Substitutions in a minibinder against LolD 1

The target is lipoprotein-releasing system ATP-binding protein LolD 1, from Rhodopseudomonas palustris.

Target sequence: MADVLKLDGIRKSYNVGTPVETEVLHGIDLTMQRGDFLALMGPSGSGKSTLLNIIGLLDRPTGGRLLINGEDTGQLSDSALTHLRGHAIGFVFQYHYLISAFTARENVMMPMLVDRGRPDAAMEKRADELLDRVGLSRWRNNSATNMSGGQQQRVAVARALAMDPDLVLADEPTGNLDTKSANDVFELMRQINRERGTTFLLVTHNDDLAERCDRIVRVVDGKIAG

Starting binder sequence: MYSLFEKLFNKNLELAKKYYKKAVKLAKKNGISIGDAFAIVLKKEGVGDDESEIMTFLLLYDERVY

The two are predicted to dock like this:
């Protein structure tokens, strides 16, 4: 089977062709297989955010190849890239930005609604199943204001799974949580990875959580270190 | 729920396009990721939390933003 993610010599520069041209990524090689649970670490300014945006198909590299399920993304139109991003990649962010006007169920449905436009019974069933999977069936009709930060992050994890992605990118997904809640959310993601084979790329500065991943990749000064 | 979703997302699509263009310029100027730049632009423009999340979903899932 093809790699879920392959970066082959990925470079990124800003202000190309000007006197202030700056290269931020200096040839990144990285491969992930289905079922991998990988930690990505690096200090502030290492190029980590730039790398995540490229992996997330939010920005294009200036050099190298990025492949998702064996498909070279450099050949895709912006429309095709957006379709691939929406279907292949789930996103969990450090801050659990739930839409307060919507219930937990409605928040989980959002990726499907933006993608397809019309709700149906299958979307609602999917959202309810995902909320059950994250232990929040009783809260499906609650707004974000009636949920703890840990509960809100569990909704965000469920939402990231809505489109049945091949890869979940989790950017400091526990960084705004107390220690107990952070462990609970981490173990939730690990359980999903083990039970469903979902691939996770976890960006974290927490050494303890990183050591519990399958492997650690470190980015320093725009390069993979070690 | 669908009617509210449709109203909120359609209302915010043109602003998401505008702010994405600003974010691309800011990312280029400051040498930062587009995701970071988009968050900065939304905050600078005083965009509320709900609208920011809606615009972020539009950026992730709606090709019309680009």
């Amino acid at each position: 089977m093809a790699d879920v993610l392959k970066l082959d010599g990925i470079r990124k520069s800003y202000n190309v062709g000007t006197p202030v041209e700056t290269e931020v990524l200096h040839g990144i090689d990285l491969t992930m297989q289905r079922g991998d649970f990988l930690a990505l670490m690096g200090p502030s300014g290492s190029g980590k955010s730039t790398l995540l945006n490229i992996i997330g198909l939010l920005d294009r590299p200036t050099g190298g190849r990025l492949l998702i399920n064996g498909e070279d993304t450099g050949q895709l139109s912006d429309s095709a890239l957006t379709h691939l991003r929406g279907h292949a990649i789930g996103f969990v962010f450090q801050y659990h930005y739930l839409i307060s006007a919507f219930t937990a169920r409605e928040n989980v449905m959002m990726p499907m609604l933006v993608d397809r436009g019309r709700p149906d019974a299958a979307m609602e069933k999917r959202a309810d199943e995902l909320l059950d999977r994250v232990g929040l069936s009783r809260w499906r009709n609650n707004s974000a204001t009636n949920m703890s930060g840990g509960q809100q992050q569990r909704v965000a994890v469920a939402r990231a799974l809505a489109m049945d992605p091949d890869l979940v990118l989790a950017d400091e997904p526990t960084g705004n949580l107390d220690t107990k809640s952070a462990n609970d959310v981490f173990e939730l993601m690990r359980q999903i990875n083990r039970e469903r084979g979902t691939t996770f790329l976890l960006v974290t500065h927490n050494d303890d959580l990183a050591e519990r991943c399958d492997r650690i990749v470190r980015v320093v000064d725009g390069k993979i270190a070690g | 729920m669908y009617s509210l979703f449709e109203k909120l997302f359609n209302k915010n699509l043109e602003l998401a396009k505008k702010y994405y263009k600003k974010a691309v310029k800011l990312a280029k100027k400051n040498g930062i990721s587009i995701g970071d730049a988009f968050a900065i632009v939304l905050k600078k423009e005083g965009v509320g939390d709900d609208e920011s999340e809606i615009m972020t979903f539009l950026l992730l899932y709606d090709e019309r933003v680009y």

Every structure and outcome here reflects a model's prediction of the interface, and none is a laboratory measurement.

1. We begin with the binder substitutions Phe57Trp/Asp62Tyr, and the model finds this mutant far less likely to bind than the starting design. Phe57, in the binder's third helix, rests against target Met110, Pro111 and Arg159. Tryptophan keeps those neighbours and adds target Val114, while the new loop tyrosine reaches target Gly86 and Val114. But the binder shifts, and its Leu4 leaves target Phe102. Two enlarged side chains may be more than this patch can hold. The start remains our incumbent, the design to beat.

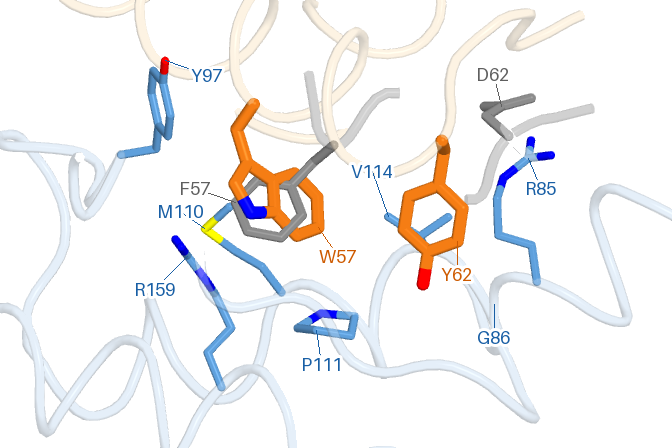
Phe57Trp/Asp62Tyr, with old side chains in gray, new ones in orange, and target residues including Met110, Val114 and Arg159 in blue. In every panel, a dashed line is a polar contact in that particular model; only those that persist from model to model count as bonds in the text.

2. Tyr2Glu/Glu63Pro is also predicted to be much less likely to bind. In the incumbent, Tyr2 lies along the target loop from Gly117 to Pro119, and Glu63, just beyond the third helix, hydrogen-bonds to target Ser79. The model cannot place the mutant reliably, so we have no new contacts to tell us which change hurts.

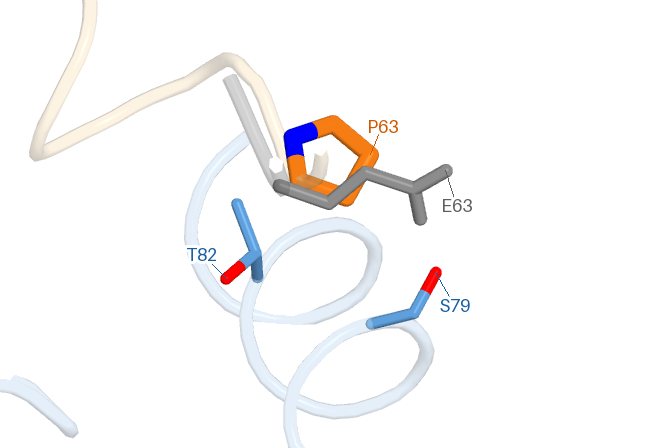
Glu63Pro beside target Ser79 and Thr82.

3. Glu53Ile/Glu63Pro is probably less likely to bind, by the model. Isoleucine in the third helix preserves packing against target Tyr97 and Ile99 but gives up the salt bridge to target Arg159. Proline stays against target Ser79 and Thr82 without glutamate's hydrogen bond. Either polar loss could matter, as could proline's constraint on the backbone.

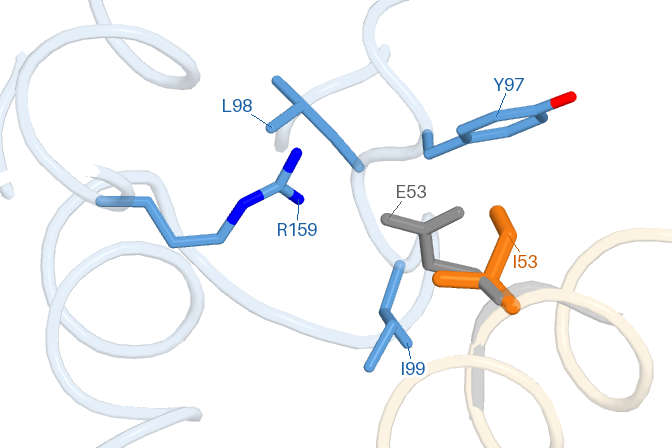
Glu53Ile among target Tyr97, Ile99 and Arg159.

4. With Asp50Val/Leu59Met, predicted binding becomes far less likely. Binder Asp50, in the third helix, hydrogen-bonds to both the side chain and backbone of target Ser100, while binder Leu59 sits against target Leu58. No dependable arrangement emerges for the mutant. Valine's side chain cannot accept hydrogen bonds, which makes it a plausible culprit, although methionine may contribute.

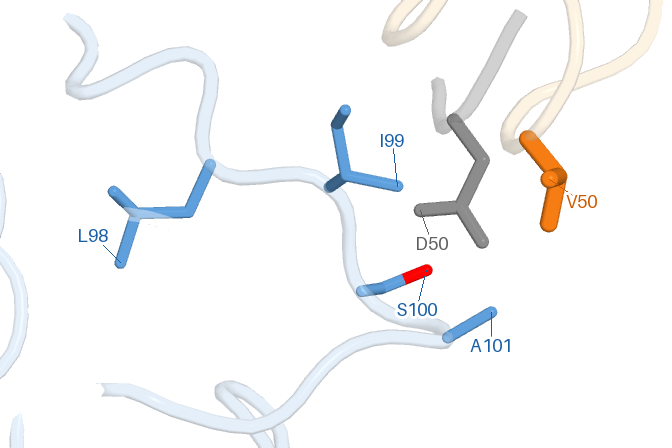
Asp50Val next to target Ile99, Ser100 and Ala101.

5. Met1Ser/Tyr2Glu gives a mutant that the model considers more likely to bind. Met1's packing against target Glu106, Met109 and Leu113 gives way to a hydrogen bond from Ser1's backbone to target Arg118. Glu2 only grazes that arginine, but binder Ser3, Phe5 and Glu6 now engage the target loop that Tyr2 covered. Removing the bulky tip may let its neighbours settle there. This becomes the incumbent, and it suggests that Tyr2Glu alone does not explain mutant 2.

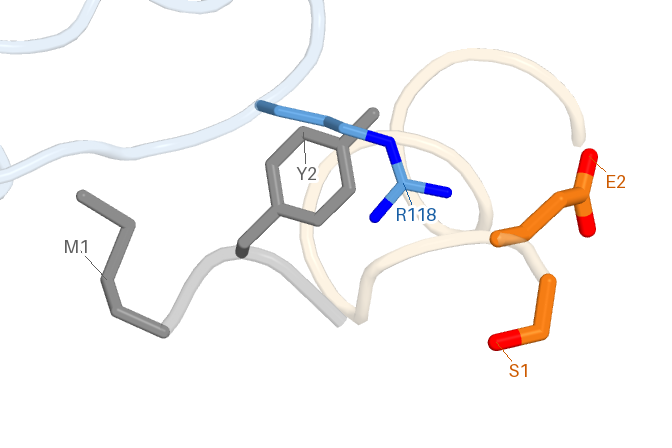
Met1Ser/Tyr2Glu near target Arg118, with the old binder laid onto the new pose.

6. Adding Phe5Tyr/Ser33Ala makes binding more likely again, in the model's view. In the first helix, tyrosine keeps the ring's contacts with target Phe102, Glu106, Leu113 and Pro119 and adds a hydrogen bond to Glu106, a natural partner for its hydroxyl. In the loop after that helix, alanine trades serine's hydrogen bond to target Asn53 for contact with target Ser49, while the backbone of binder Ile34 picks up Asn53. The credit cannot be divided, and both substitutions are carried forward.

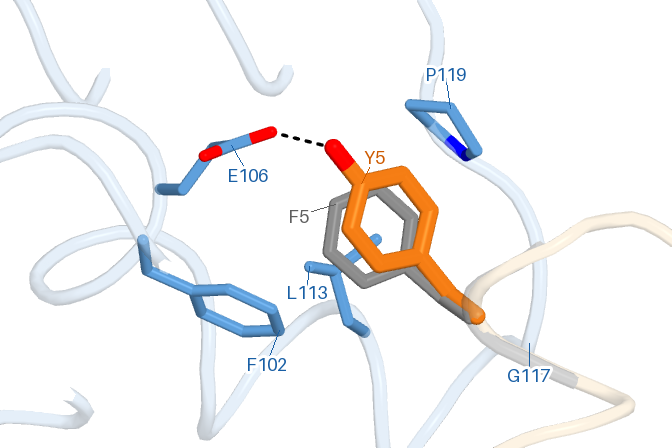
Phe5Tyr among target Phe102, Glu106, Leu113 and Pro119.

7. Next is Lys28Gln/Ala33Ile, which the model rates far less likely to bind than the new incumbent. Binder Lys28 bonds to target Asn15 through its backbone, something glutamine could also do. Binder Ala33 fits against target Ser49, where a larger, branched side chain may lack room. That is only an inference, because the mutant's position on the target is uncertain.

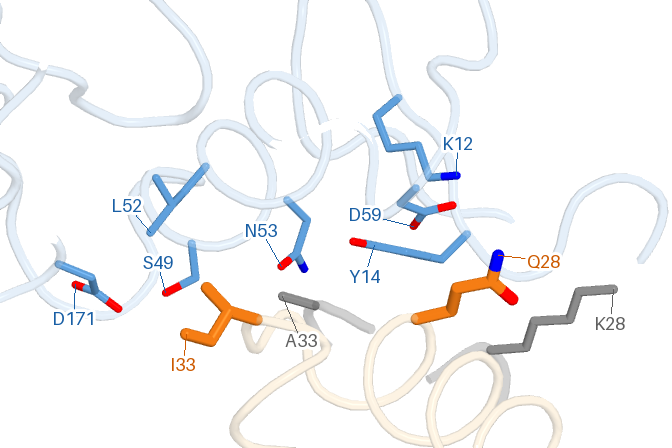
Lys28Gln/Ala33Ile with target Tyr14, Ser49 and Asn53.

8. Ser3Trp/Lys29Asn/Glu53Leu comes out less likely to bind in the prediction. Tryptophan loses Ser3's hydrogen bond to the backbone of target Gly117 and finds no lasting contact, and binder Tyr5 loses its bond to target Glu106. Position 29 stays peripheral. Leucine gives up the salt bridge to target Arg159 and packs against target Phe93, Leu98 and Ile99. A disturbed binder amino terminus may explain the decline, though leucine could share the blame.

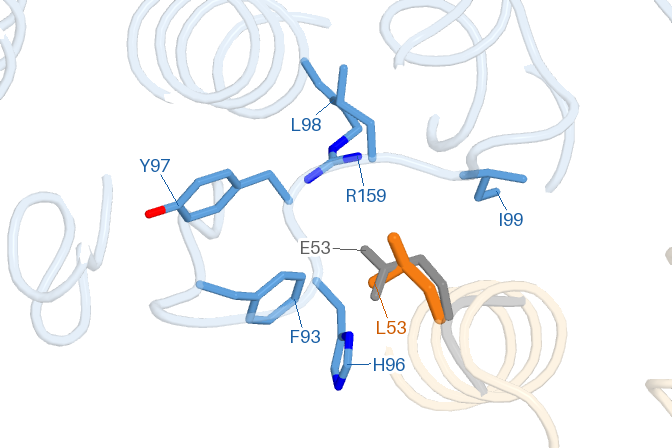
Glu53Leu with target Phe93, Leu98, Ile99 and Arg159.

9. For Phe9Met/Ala33His/Asp50Leu, the modelled likelihood of binding drops sharply. Phe9, in the incumbent's first helix, covers target Met110, Leu113 and Val114. The mutant removes that ring, enlarges the small residue beside target Ser49, and deletes the carboxylate that holds target Ser100 and Ala101. It has no trustworthy placement, and the result echoes mutants 4 and 7 without isolating a cause.

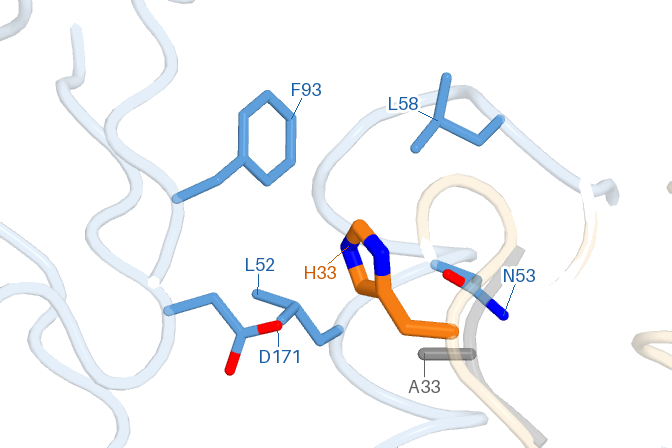
Ala33His near target Leu52, Asn53 and Leu58, with the old binder laid onto the new pose.

10. The model judges Lys28Asn/Ile34Lys/Tyr61Ile far less likely to bind. Ile34, in the binder's second helix, nestles against target Asn53, Leu58 and Asp59, and Tyr61, in the third, lies over target Gly86, Pro111 and Val114. Lysine brings charge to a packed position, and isoleucine lacks tyrosine's reach and flat face. Either could be costly, but the predicted complex is too uncertain to say.

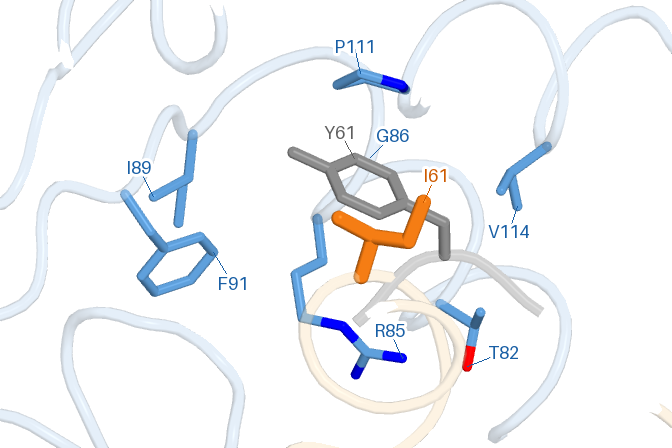
Tyr61Ile beside target Gly86, Pro111 and Val114.

11. Glu6Gln/Tyr61Ile is likewise much less likely to bind, by the model. Glu6, in the binder's first helix, forms a salt bridge with target Arg118, which neutral glutamine cannot do. Again there is no reliable structure to inspect. The shared Tyr61Ile draws suspicion, although the lost charge may also count.

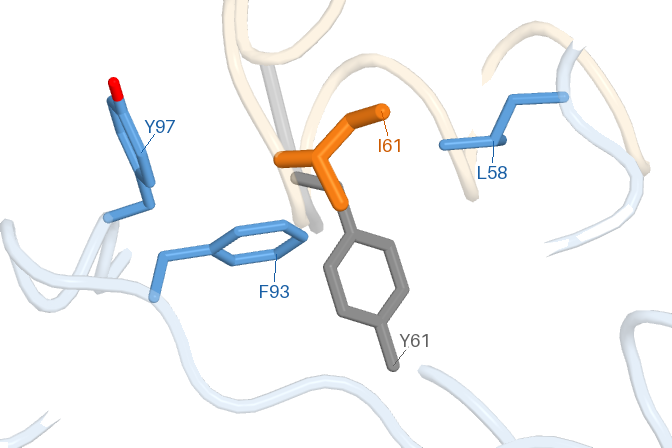
Tyr61Ile near target Leu58, Phe93 and Tyr97, with the old binder laid onto the new pose.

12. Tyr5Phe/Tyr61Ile/Tyr66Lys leaves predicted binding far less likely. It removes the hydroxyl that bonds to target Glu106, along with the terminal tyrosine that leans on and hydrogen-bonds to target Arg85. Earlier incumbents sit on the target with Phe5, so that reversal alone seems unlikely to explain why this mutant finds no convincing fit. Tyr61Ile is the common thread with mutants 10 and 11, though always in company.

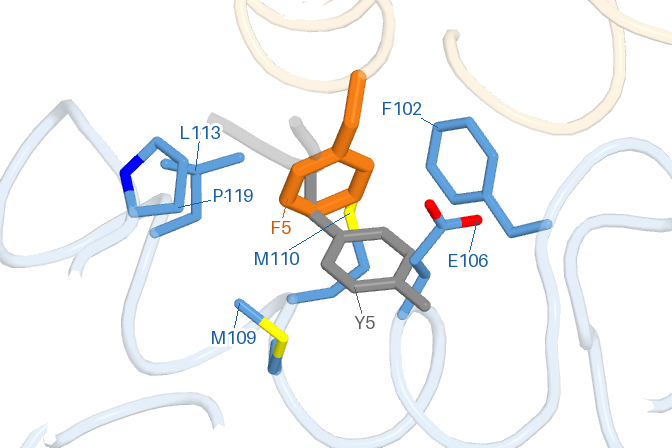
Tyr5Phe near target Phe102, Glu106 and Leu113, with the old binder laid onto the new pose.

13. Tyr5Asn/Phe57Gln/Leu60Arg is, according to the model, far less likely to bind. Leu60, in the binder's third helix, occupies a greasy patch formed by target Leu58, Phe91 and Phe93, where arginine's charge would be hard to bury. The other substitutions replace interface rings with smaller amides. Lost hydrophobic packing is a reasonable reading, though the mutant's contacts cannot be established.

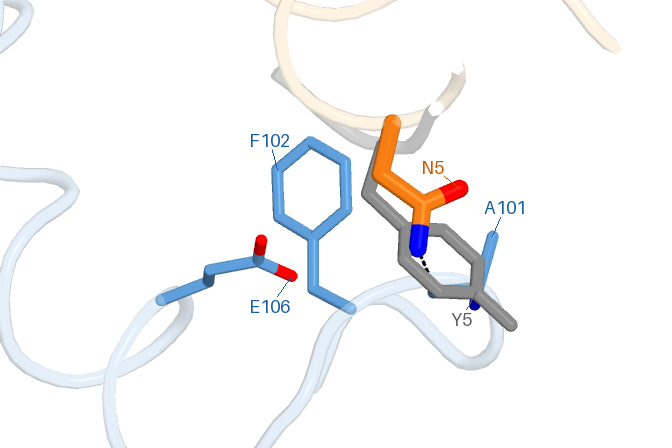
Tyr5Asn near target Ala101, Phe102 and Glu106, with the old binder laid onto the new pose.

14. With Ser3Leu/Phe57Lys, the computed chance of binding falls a long way. Lysine still touches target Met110 and gains a hydrogen bond to the backbone of target Tyr97, but it puts a positive charge close to target Arg159, where phenylalanine is neutral. Leucine loses serine's bond to target Gly117, and as in mutant 8, binder Ser1 and Tyr5 lose hydrogen bonds too. Repulsion and a loosened amino terminus may both contribute.

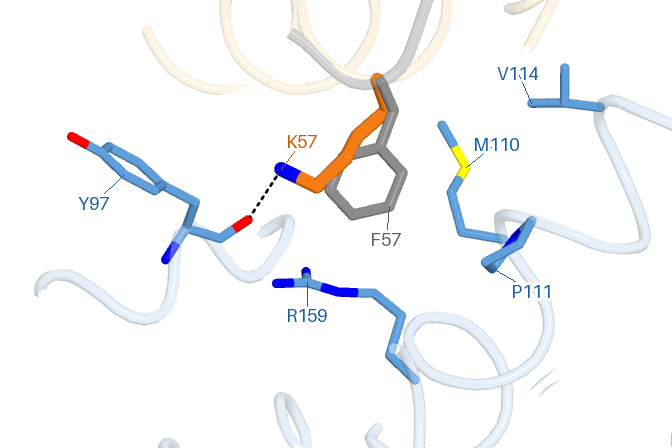
Phe57Lys among target Tyr97, Met110 and Arg159.

15. Lys29Gln/Ile32Tyr is about as likely to bind as the incumbent, by the model. Binder position 29 only brushes target Asn15 with either side chain. In the adjoining loop, position 32 loses its backbone hydrogen bond to target Tyr14, while elsewhere binder Thr56 gains contact with target Phe93. This edge of the interface appears tolerant, and the incumbent stays.

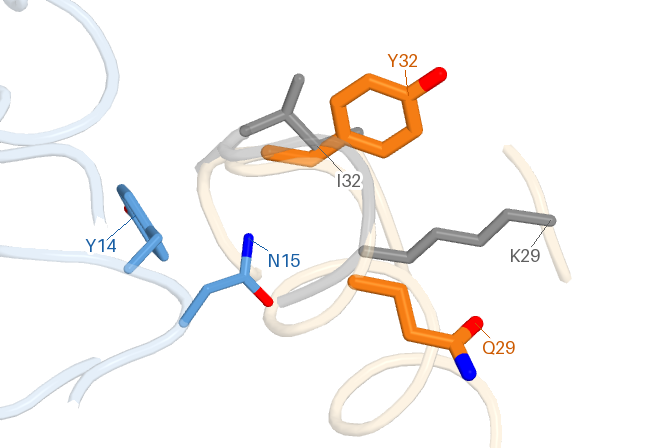
Lys29Gln/Ile32Tyr beside target Tyr14 and Asn15.

16. Leu4Lys/Lys28Glu/Glu53Ile is more likely to bind, the model predicts. In the first helix, Leu4 has no consistent partner, whereas lysine forms a salt bridge with target Glu106. Glu28 keeps the backbone bond to target Asn15, adds a hydrogen bond to that residue's backbone, and packs against it and target Tyr14. Ile53 again keeps target Tyr97 and Ile99 while losing the bridge to Arg159. Given mutants 3 and 8, it may simply be tolerated while the others help. All three substitutions are kept.

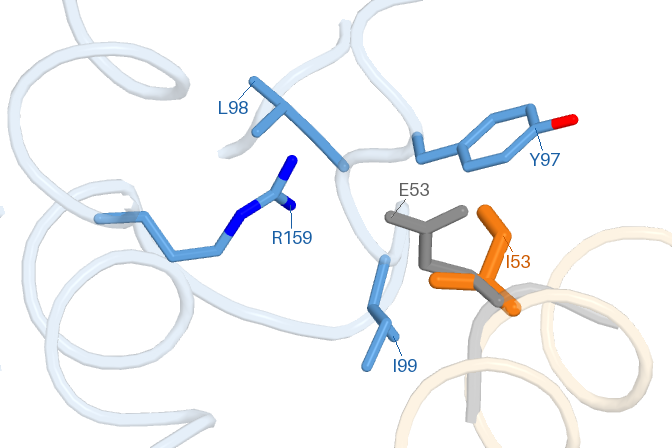
Glu53Ile with target Tyr97, Leu98, Ile99 and Arg159.

The best design overall is mutant 16, which carries Met1Ser/Tyr2Glu/Leu4Lys/Phe5Tyr/Lys28Glu/Ser33Ala/Glu53Ile. The model is confident of its interface and finds it far more likely to bind than the start.

Final binder sequence: SESKYEKLFNKNLELAKKYYKKAVKLAEKNGIAIGDAFAIVLKKEGVGDDESIIMTFLLLYDERVY

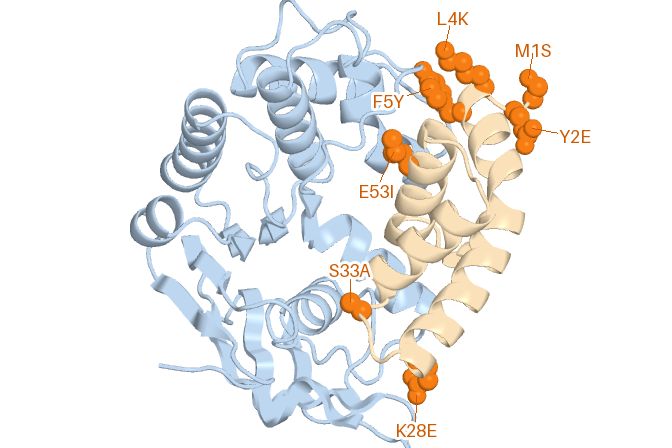
The whole final complex, with the target in pale blue, the binder in pale orange, and side chains that differ from the start as orange spheres.

So what does this target want from a binder? Because every mutant combines substitutions, the lessons for single positions are inferences. The predictions favor a hydrophobic centre, with rings at binder positions 9, 57 and 61 over the target surface around Met110 and Val114, and leucine at binder position 60 against target Leu58, Phe91 and Phe93. Beside that centre, they favor keeping binder Asp50 to accept hydrogen bonds from the target's Ser100 loop.

At the edges, they favor well-matched polar groups: binder Lys4 and Tyr5 facing target Glu106, binder Ser1, Ser3 and Glu6 along target Gly117 and Arg118, and binder Glu28 beside target Asn15. Binder position 33 does best when small, while positions 29 and 32 seem to allow variety, and position 53 can do without its salt bridge in suitable company.

The binder changes that the predictions discourage are bulk at positions 3 or 33, a hydrophobic replacement for Asp50, isoleucine in place of Tyr61, proline at 63, enlarging 57 and 62 together, and polar or positively charged side chains in the hydrophobic centre, especially next to target Arg159.